Student: The target is a putative pterin-4-alpha-carbinolamine dehydratase from Streptomyces coelicolor: MPAEPLSPQEVEERLATLPGWSLDAGRLTRSYRLGSHFAAAAMVVHVAQVQEELDHHSDLTLGYHTVALAVHTHSAGGAVTEKDVELARRVEDLAAGHGAH

The starting design is a 93-residue minibinder: SNEEWKREFLRRFEPFMPIAEENADRIIEKGRDGGRFEGKADAFFDALEEELENADPEAAAEVRDHYEEKKRKFRVVRRRLRRHRRRLRRARR

This is the structural model for those sequences.
Amino acid sequence: MPAEPLSPQEVEERLATLPGWSLDAGRLTRSYRLGSHFAAAAMVVHVAQVQEELDHHSDLTLGYHTVALAVHTHSAGGAVTEKDVELARRVEDLAAGHGAH
Amino acid sequence: SNEEWKREFLRRFEPFMPIAEENADRIIEKGRDGGRFEGKADAFFDALEEELENADPEAAAEVRDHYEEKKRKFRVVRRRLRRHRRRLRRARR
Repeated sequence: MPAEPLSPQEVEERLATLPGWSLDAGRLTRSYRLGSHFAAAAMVVHVAQVQEELDHHSDLTLGYHTVALAVHTHSAGGAVTEKDVELARRVEDLAAGHGAH
Repeated sequence: SNEEWKREFLRRFEPFMPIAEENADRIIEKGRDGGRFEGKADAFFDALEEELENADPEAAAEVRDHYEEKKRKFRVVRRRLRRHRRRLRRARR
């Protein structure tokens, strides 16, 4: 069953539980800062594991001291769905272990 | 301190091989390209070399053998991904 788009209200409710995440151009976005390039690279590898586990891949960008995500569901016409929220929550949960903020 | 640095280095490095092996398995099972993950793994090793170059030489030397062992093991994973990608390209013809 395809993932269903969340309404704007539903998105706002989920964002209330994801401090630091925003809705930008129809996507959930977050940029984390890390203490070193190695820390950022290690976090990216961990996020890639989560994406494979969830079978849900979205934009993931490694900067020198940053990790940035922009998530949406292509199969739902590019809308935000529960799959995007799940990915965001999983990433937020692992971020502290890498020293990300 | 050198002990804190070594602890943090190993904490960040130790999960890499289990992640890489599991991701490779899933990528191959799902028929995905794998190039994006390979690129992230390459960036990880590049960042790690930089970390070792900038660290205290004595501390870096203490983790060097472990680093080299995992780098060798990752070559097996990379070979699996590249063989898989060649199969995908042939199948698309």

Where do they meet?

Tutor: The binder's first two helices lie along a target helix that is largely hydrophobic from F38 to A48, then turns acidic toward E52, E53 and D55. All structures and outcomes here are computed predictions, not measurements.

Student: Is K30→N/F44→Y an upgrade?

Tutor: No, a large predicted downgrade. In the parent sequence, K30 forms a salt bridge with target D55, and F44 nestles among target F38, A41, A42 and V45. The variant cannot be placed reliably, so blaming the lost charge or a buried hydroxyl is only inference.

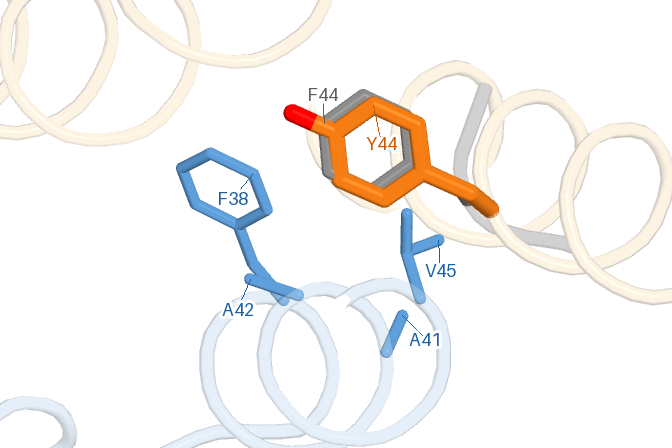
F44→Y beside target F38, A41, A42 and V45, with the old side chain gray, the new one orange and target residues blue. Dashes in these pictures mark polar contacts in a single prediction; some don't hold up in repeat predictions, and the text doesn't count them.

Student: What would you expect from R12→Q/A20→I?

Tutor: Expect much weaker binding. In helix 1, Q12 keeps arginine's contact with target F38 but loses A39, while I20 newly grazes target V45. Binder F9, R11 and I19 also lose contacts, suggesting the helix sits less well.

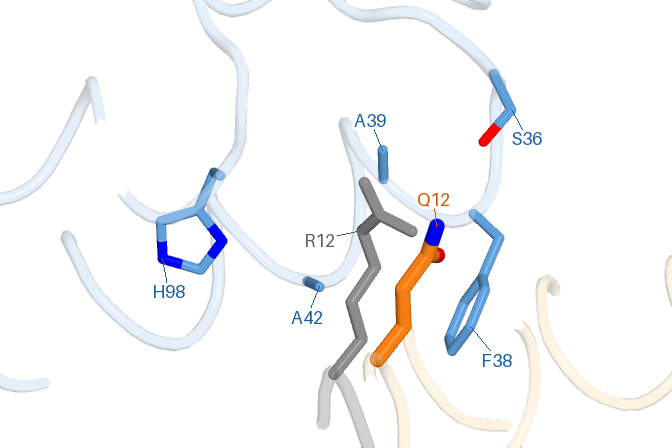
R12→Q near target F38, A39 and H98.

Student: Is binding preserved, improved or reduced following N23→R/E51→L?

Tutor: Sharply reduced, in the prediction. N23 in helix 1 originally rests against target E52, and E51 in helix 2 against target F38. Both replacements sound chemically suitable, but there is no trustworthy pose to explain the drop.

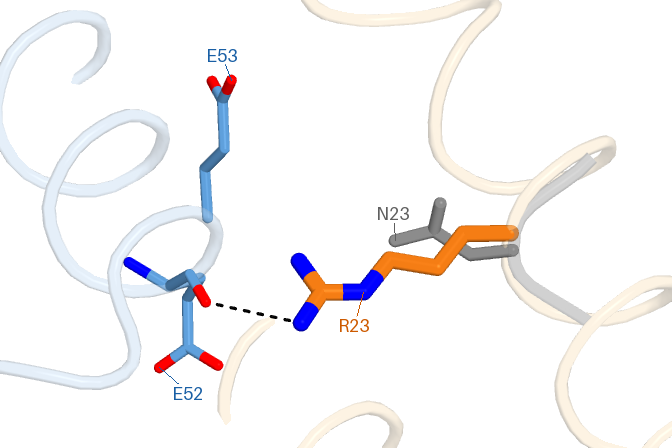
N23→R near target E52 and E53, with the old binder overlaid on the new pose.

Student: N23→T/L48→G: good idea or bad idea for binding?

Tutor: Good idea; predicted affinity rises, and this becomes the parent sequence. T23 still meets target E52, while G48 gives up most of leucine's contact with target F38. Binder I19 gains target H46, and binder F37 gains target V45. Less bulk may let the helices settle, though neither mutation is isolated.

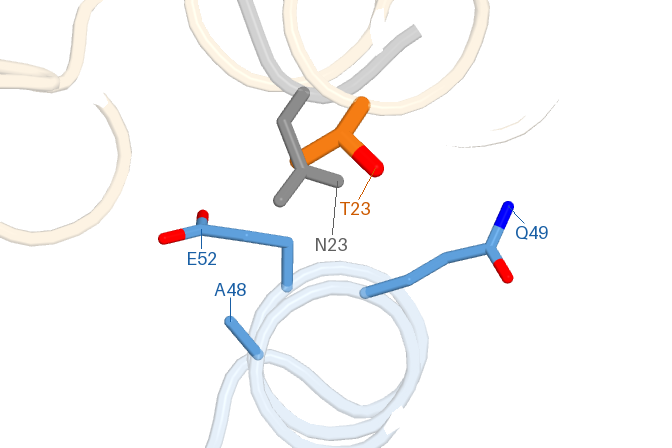
N23→T beside target A48, Q49 and E52.

Student: Would I27→S/A47→F tighten or loosen the grip?

Tutor: Loosen it greatly, as modelled. F47 adds target A41 and L62 to alanine's contacts with H37 and F38, but little S27 nearly loses target E52. Hydrogen bonds from binder R11 and E22 also vanish. Extra contact on helix 2 may come at helix 1's expense.

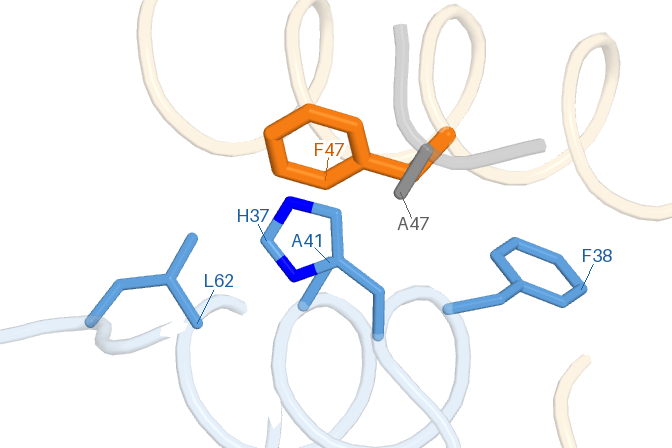
A47→F among target H37, F38, A41 and L62.

Student: Is binding preserved in the A43→M/A47→Q variant?

Tutor: Yes, essentially preserved in the prediction, so the parent sequence stays. M43 turns light contact into a snug fit against target A41, V44 and L62, and Q47 retains target H37 and F38. Contacts lost by binder I19, E22 and R26 may offset the gain.

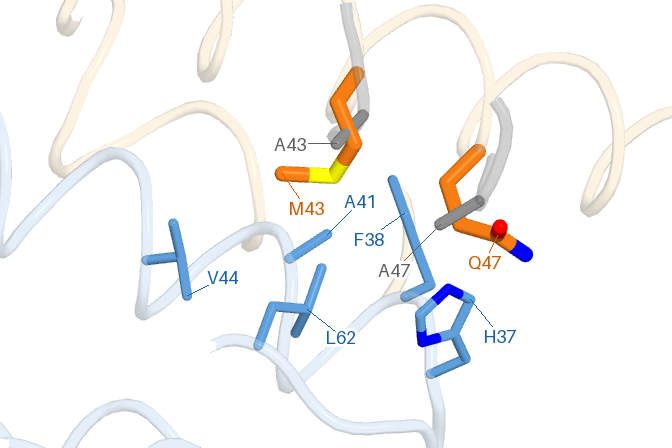
A43→M/A47→Q near target H37, F38, A41, V44 and L62.

Student: Is A20→V/I27→L an upgrade?

Tutor: Yes, a slight predicted upgrade, and both mutations carry forward. V20 just reaches target V45, which alanine did not, and L27 keeps the contact with target E52. Binder K30 gains a hydrogen bond to that glutamate's backbone, although binder F44 loses target V45.

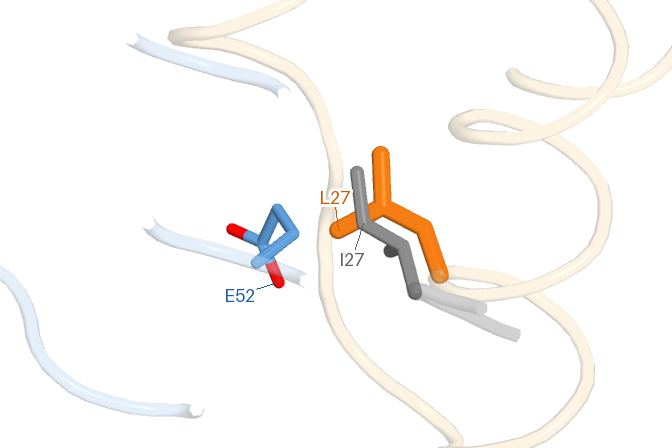
I27→L against target E52.

Student: What would you expect from R12→E/F16→T/G39→E?

Tutor: Expect roughly unchanged binding, leaving the parent sequence in place. E12 keeps target F38 and A39, adds A42 and hydrogen-bonds to H98. T16 meets target V45 as phenylalanine did, and binder position 39 stays off the interface. Position 12 apparently needs no positive charge in this setting.

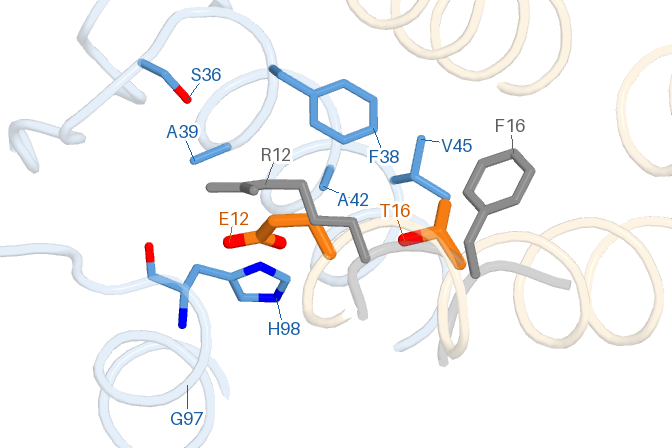
R12→E/F16→T near target F38, A39, A42, V45 and H98.

Student: Is binding preserved, improved or reduced following R11→E/R12→A?

Tutor: Predicted binding is reduced. E11 loses arginine's faint contact with target G97, while A12 still touches target F38 and A39. Farther along, binder R26 and K30 let go of target E52, so a shift in helix 1 may be responsible.

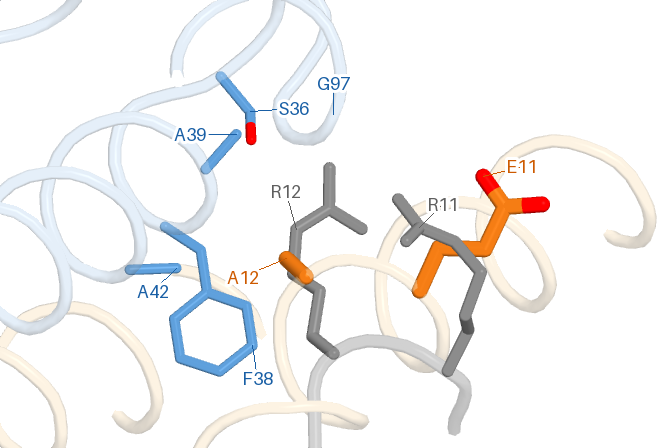
R11→E/R12→A near target F38, A39 and G97.

Student: F44→M/E50→V: good idea or bad idea?

Tutor: Bad idea; modelled binding drops. M44 covers target F38, A41 and A42 like phenylalanine, and adds V45. V50, however, cannot make glutamate's hydrogen bond to target Y64 and only brushes it. Either that loss or trading a rigid ring for a flexible chain could be the cost.

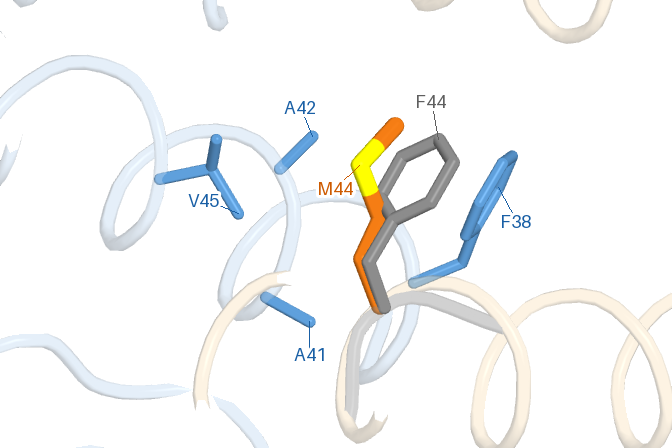
F44→M among target F38, A41, A42 and V45.

Student: Would R32→Y/F37→V/K40→F tighten or loosen the grip?

Tutor: Loosen it considerably, by prediction. In the binder's loop, Y32 replaces salt bridges to target E52 and D55 with a hydrogen bond to D55. V37 loses target V45 and scarcely reaches A48, while F40 keeps target V44 and L60 and swaps A48 for L62. Both charge pairing and hydrophobic coverage seem to suffer.

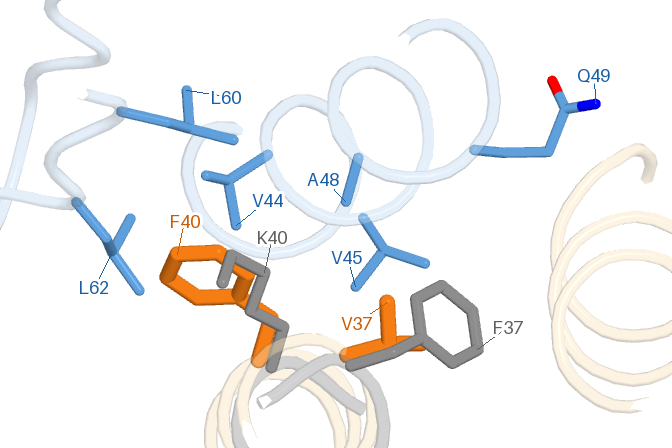
F37→V/K40→F near target V44, V45, A48, L60 and L62.

Student: Is binding preserved in the K40→L/G48→A variant?

Tutor: Yes, computed binding is about level, and the parent sequence stays. L40 keeps target V44 but loses A48 and L60, which the longer lysine reaches. A48 on the binder sits more fully against target F38 than glycine does, perhaps compensating.

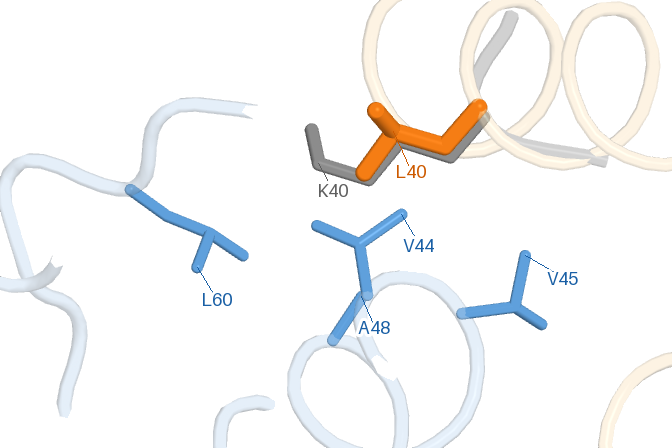
K40→L near target V44, A48 and L60.

Student: Is I19→H/R26→N/G48→F an upgrade?

Tutor: No, a slight predicted downgrade. I19 lies against target V45, H46 and Q49, whereas histidine only skims Q49. N26 loses arginine's reach to target E52 and E53. F48 engages target F38 and A42, but binder F9 and F13 lose F38, as though displaced.

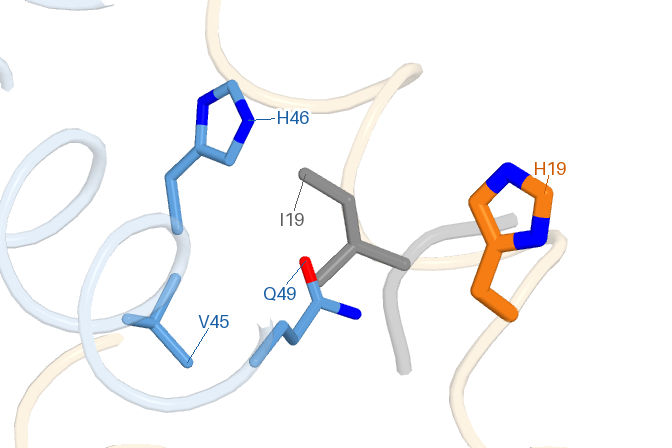
I19→H beside target V45, H46 and Q49.

Student: What would you expect from R12→Q/F16→T/V20→I?

Tutor: Expect stronger binding, probably; this becomes the parent sequence. Q12 keeps target F38 and A39, and its amide adds hydrogen bonds to the backbone and side chain of target H98. T16 retains target V45, which I20, like valine, only grazes. Q12 and I20 fared poorly earlier alongside F16, so the smaller threonine may make room for them, although binder positions 23, 27 and 48 also differ now.

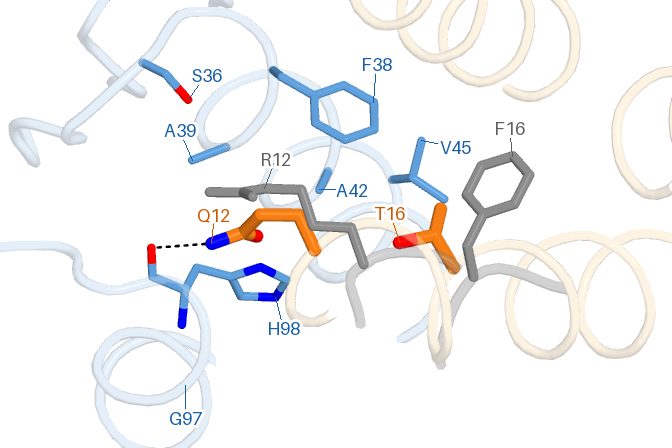
R12→Q/F16→T near target F38, A39, V45 and H98.

Student: Is binding preserved, improved or reduced following I19→F/R32→V/K70→F?

Tutor: Reduced, as predicted here. F19 holds target H46 and Q49 but loses V45. V32 gives up the salt bridges to target E52 and D55; binder K30 takes them over, apparently without making up the overall loss. Position 70, in binder helix 3, stays clear of the target.

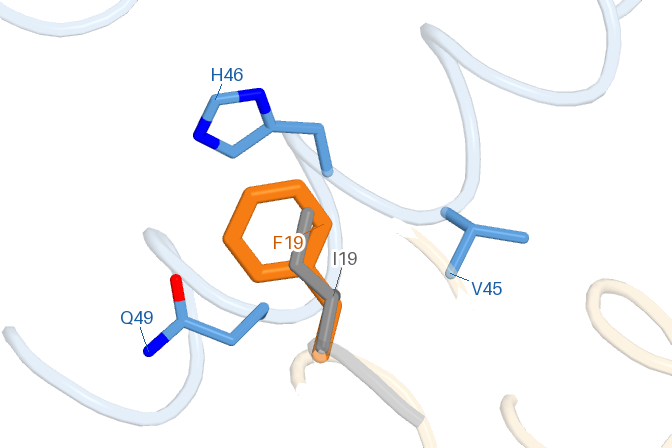
I19→F beside target V45, H46 and Q49.

Student: Which design is best overall?

Tutor: The one carrying R12→Q/F16→T/A20→I/N23→T/I27→L/L48→G, predicted to bind far better than the start: SNEEWKREFLRQFEPTMPIIEETADRLIEKGRDGGRFEGKADAFFDAGEEELENADPEAAAEVRDHYEEKKRKFRVVRRRLRRHRRRLRRARR

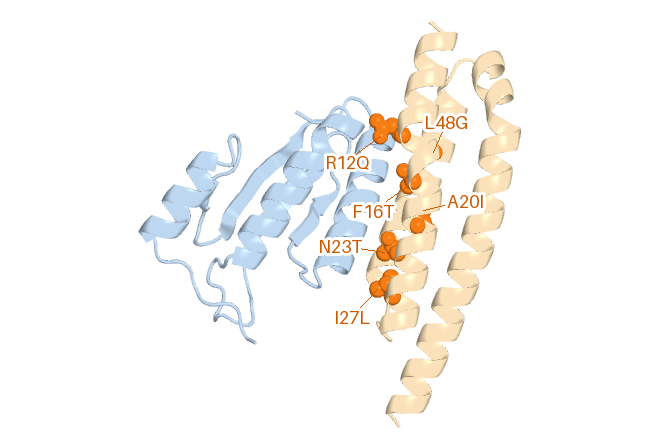
The final complex, with the target pale blue, the binder pale orange and side chains that differ from the start as orange spheres.

Student: What does this target want from a binder?

Tutor: The predictions favor hydrophobic cover for the target helix from F38 to A48, supplied by binder F9, F13, I19, F37 and F44. Around that, they favor polar partners: R32 for target E52 and D55, Q12 for target H98, E22 for target Q49 and E50 for target Y64. Compact residues at binder positions 16, 23 and 48 suit this arrangement, as do a long arginine at 26 and an aliphatic side chain at 27.

They disfavor variants that remove R32's charge, shrink binder positions 27 or 37, replace F44, or put rings at 19 or 47. Because the mutations come in groups, these preferences are inferred from combinations, and each may depend on its neighbors.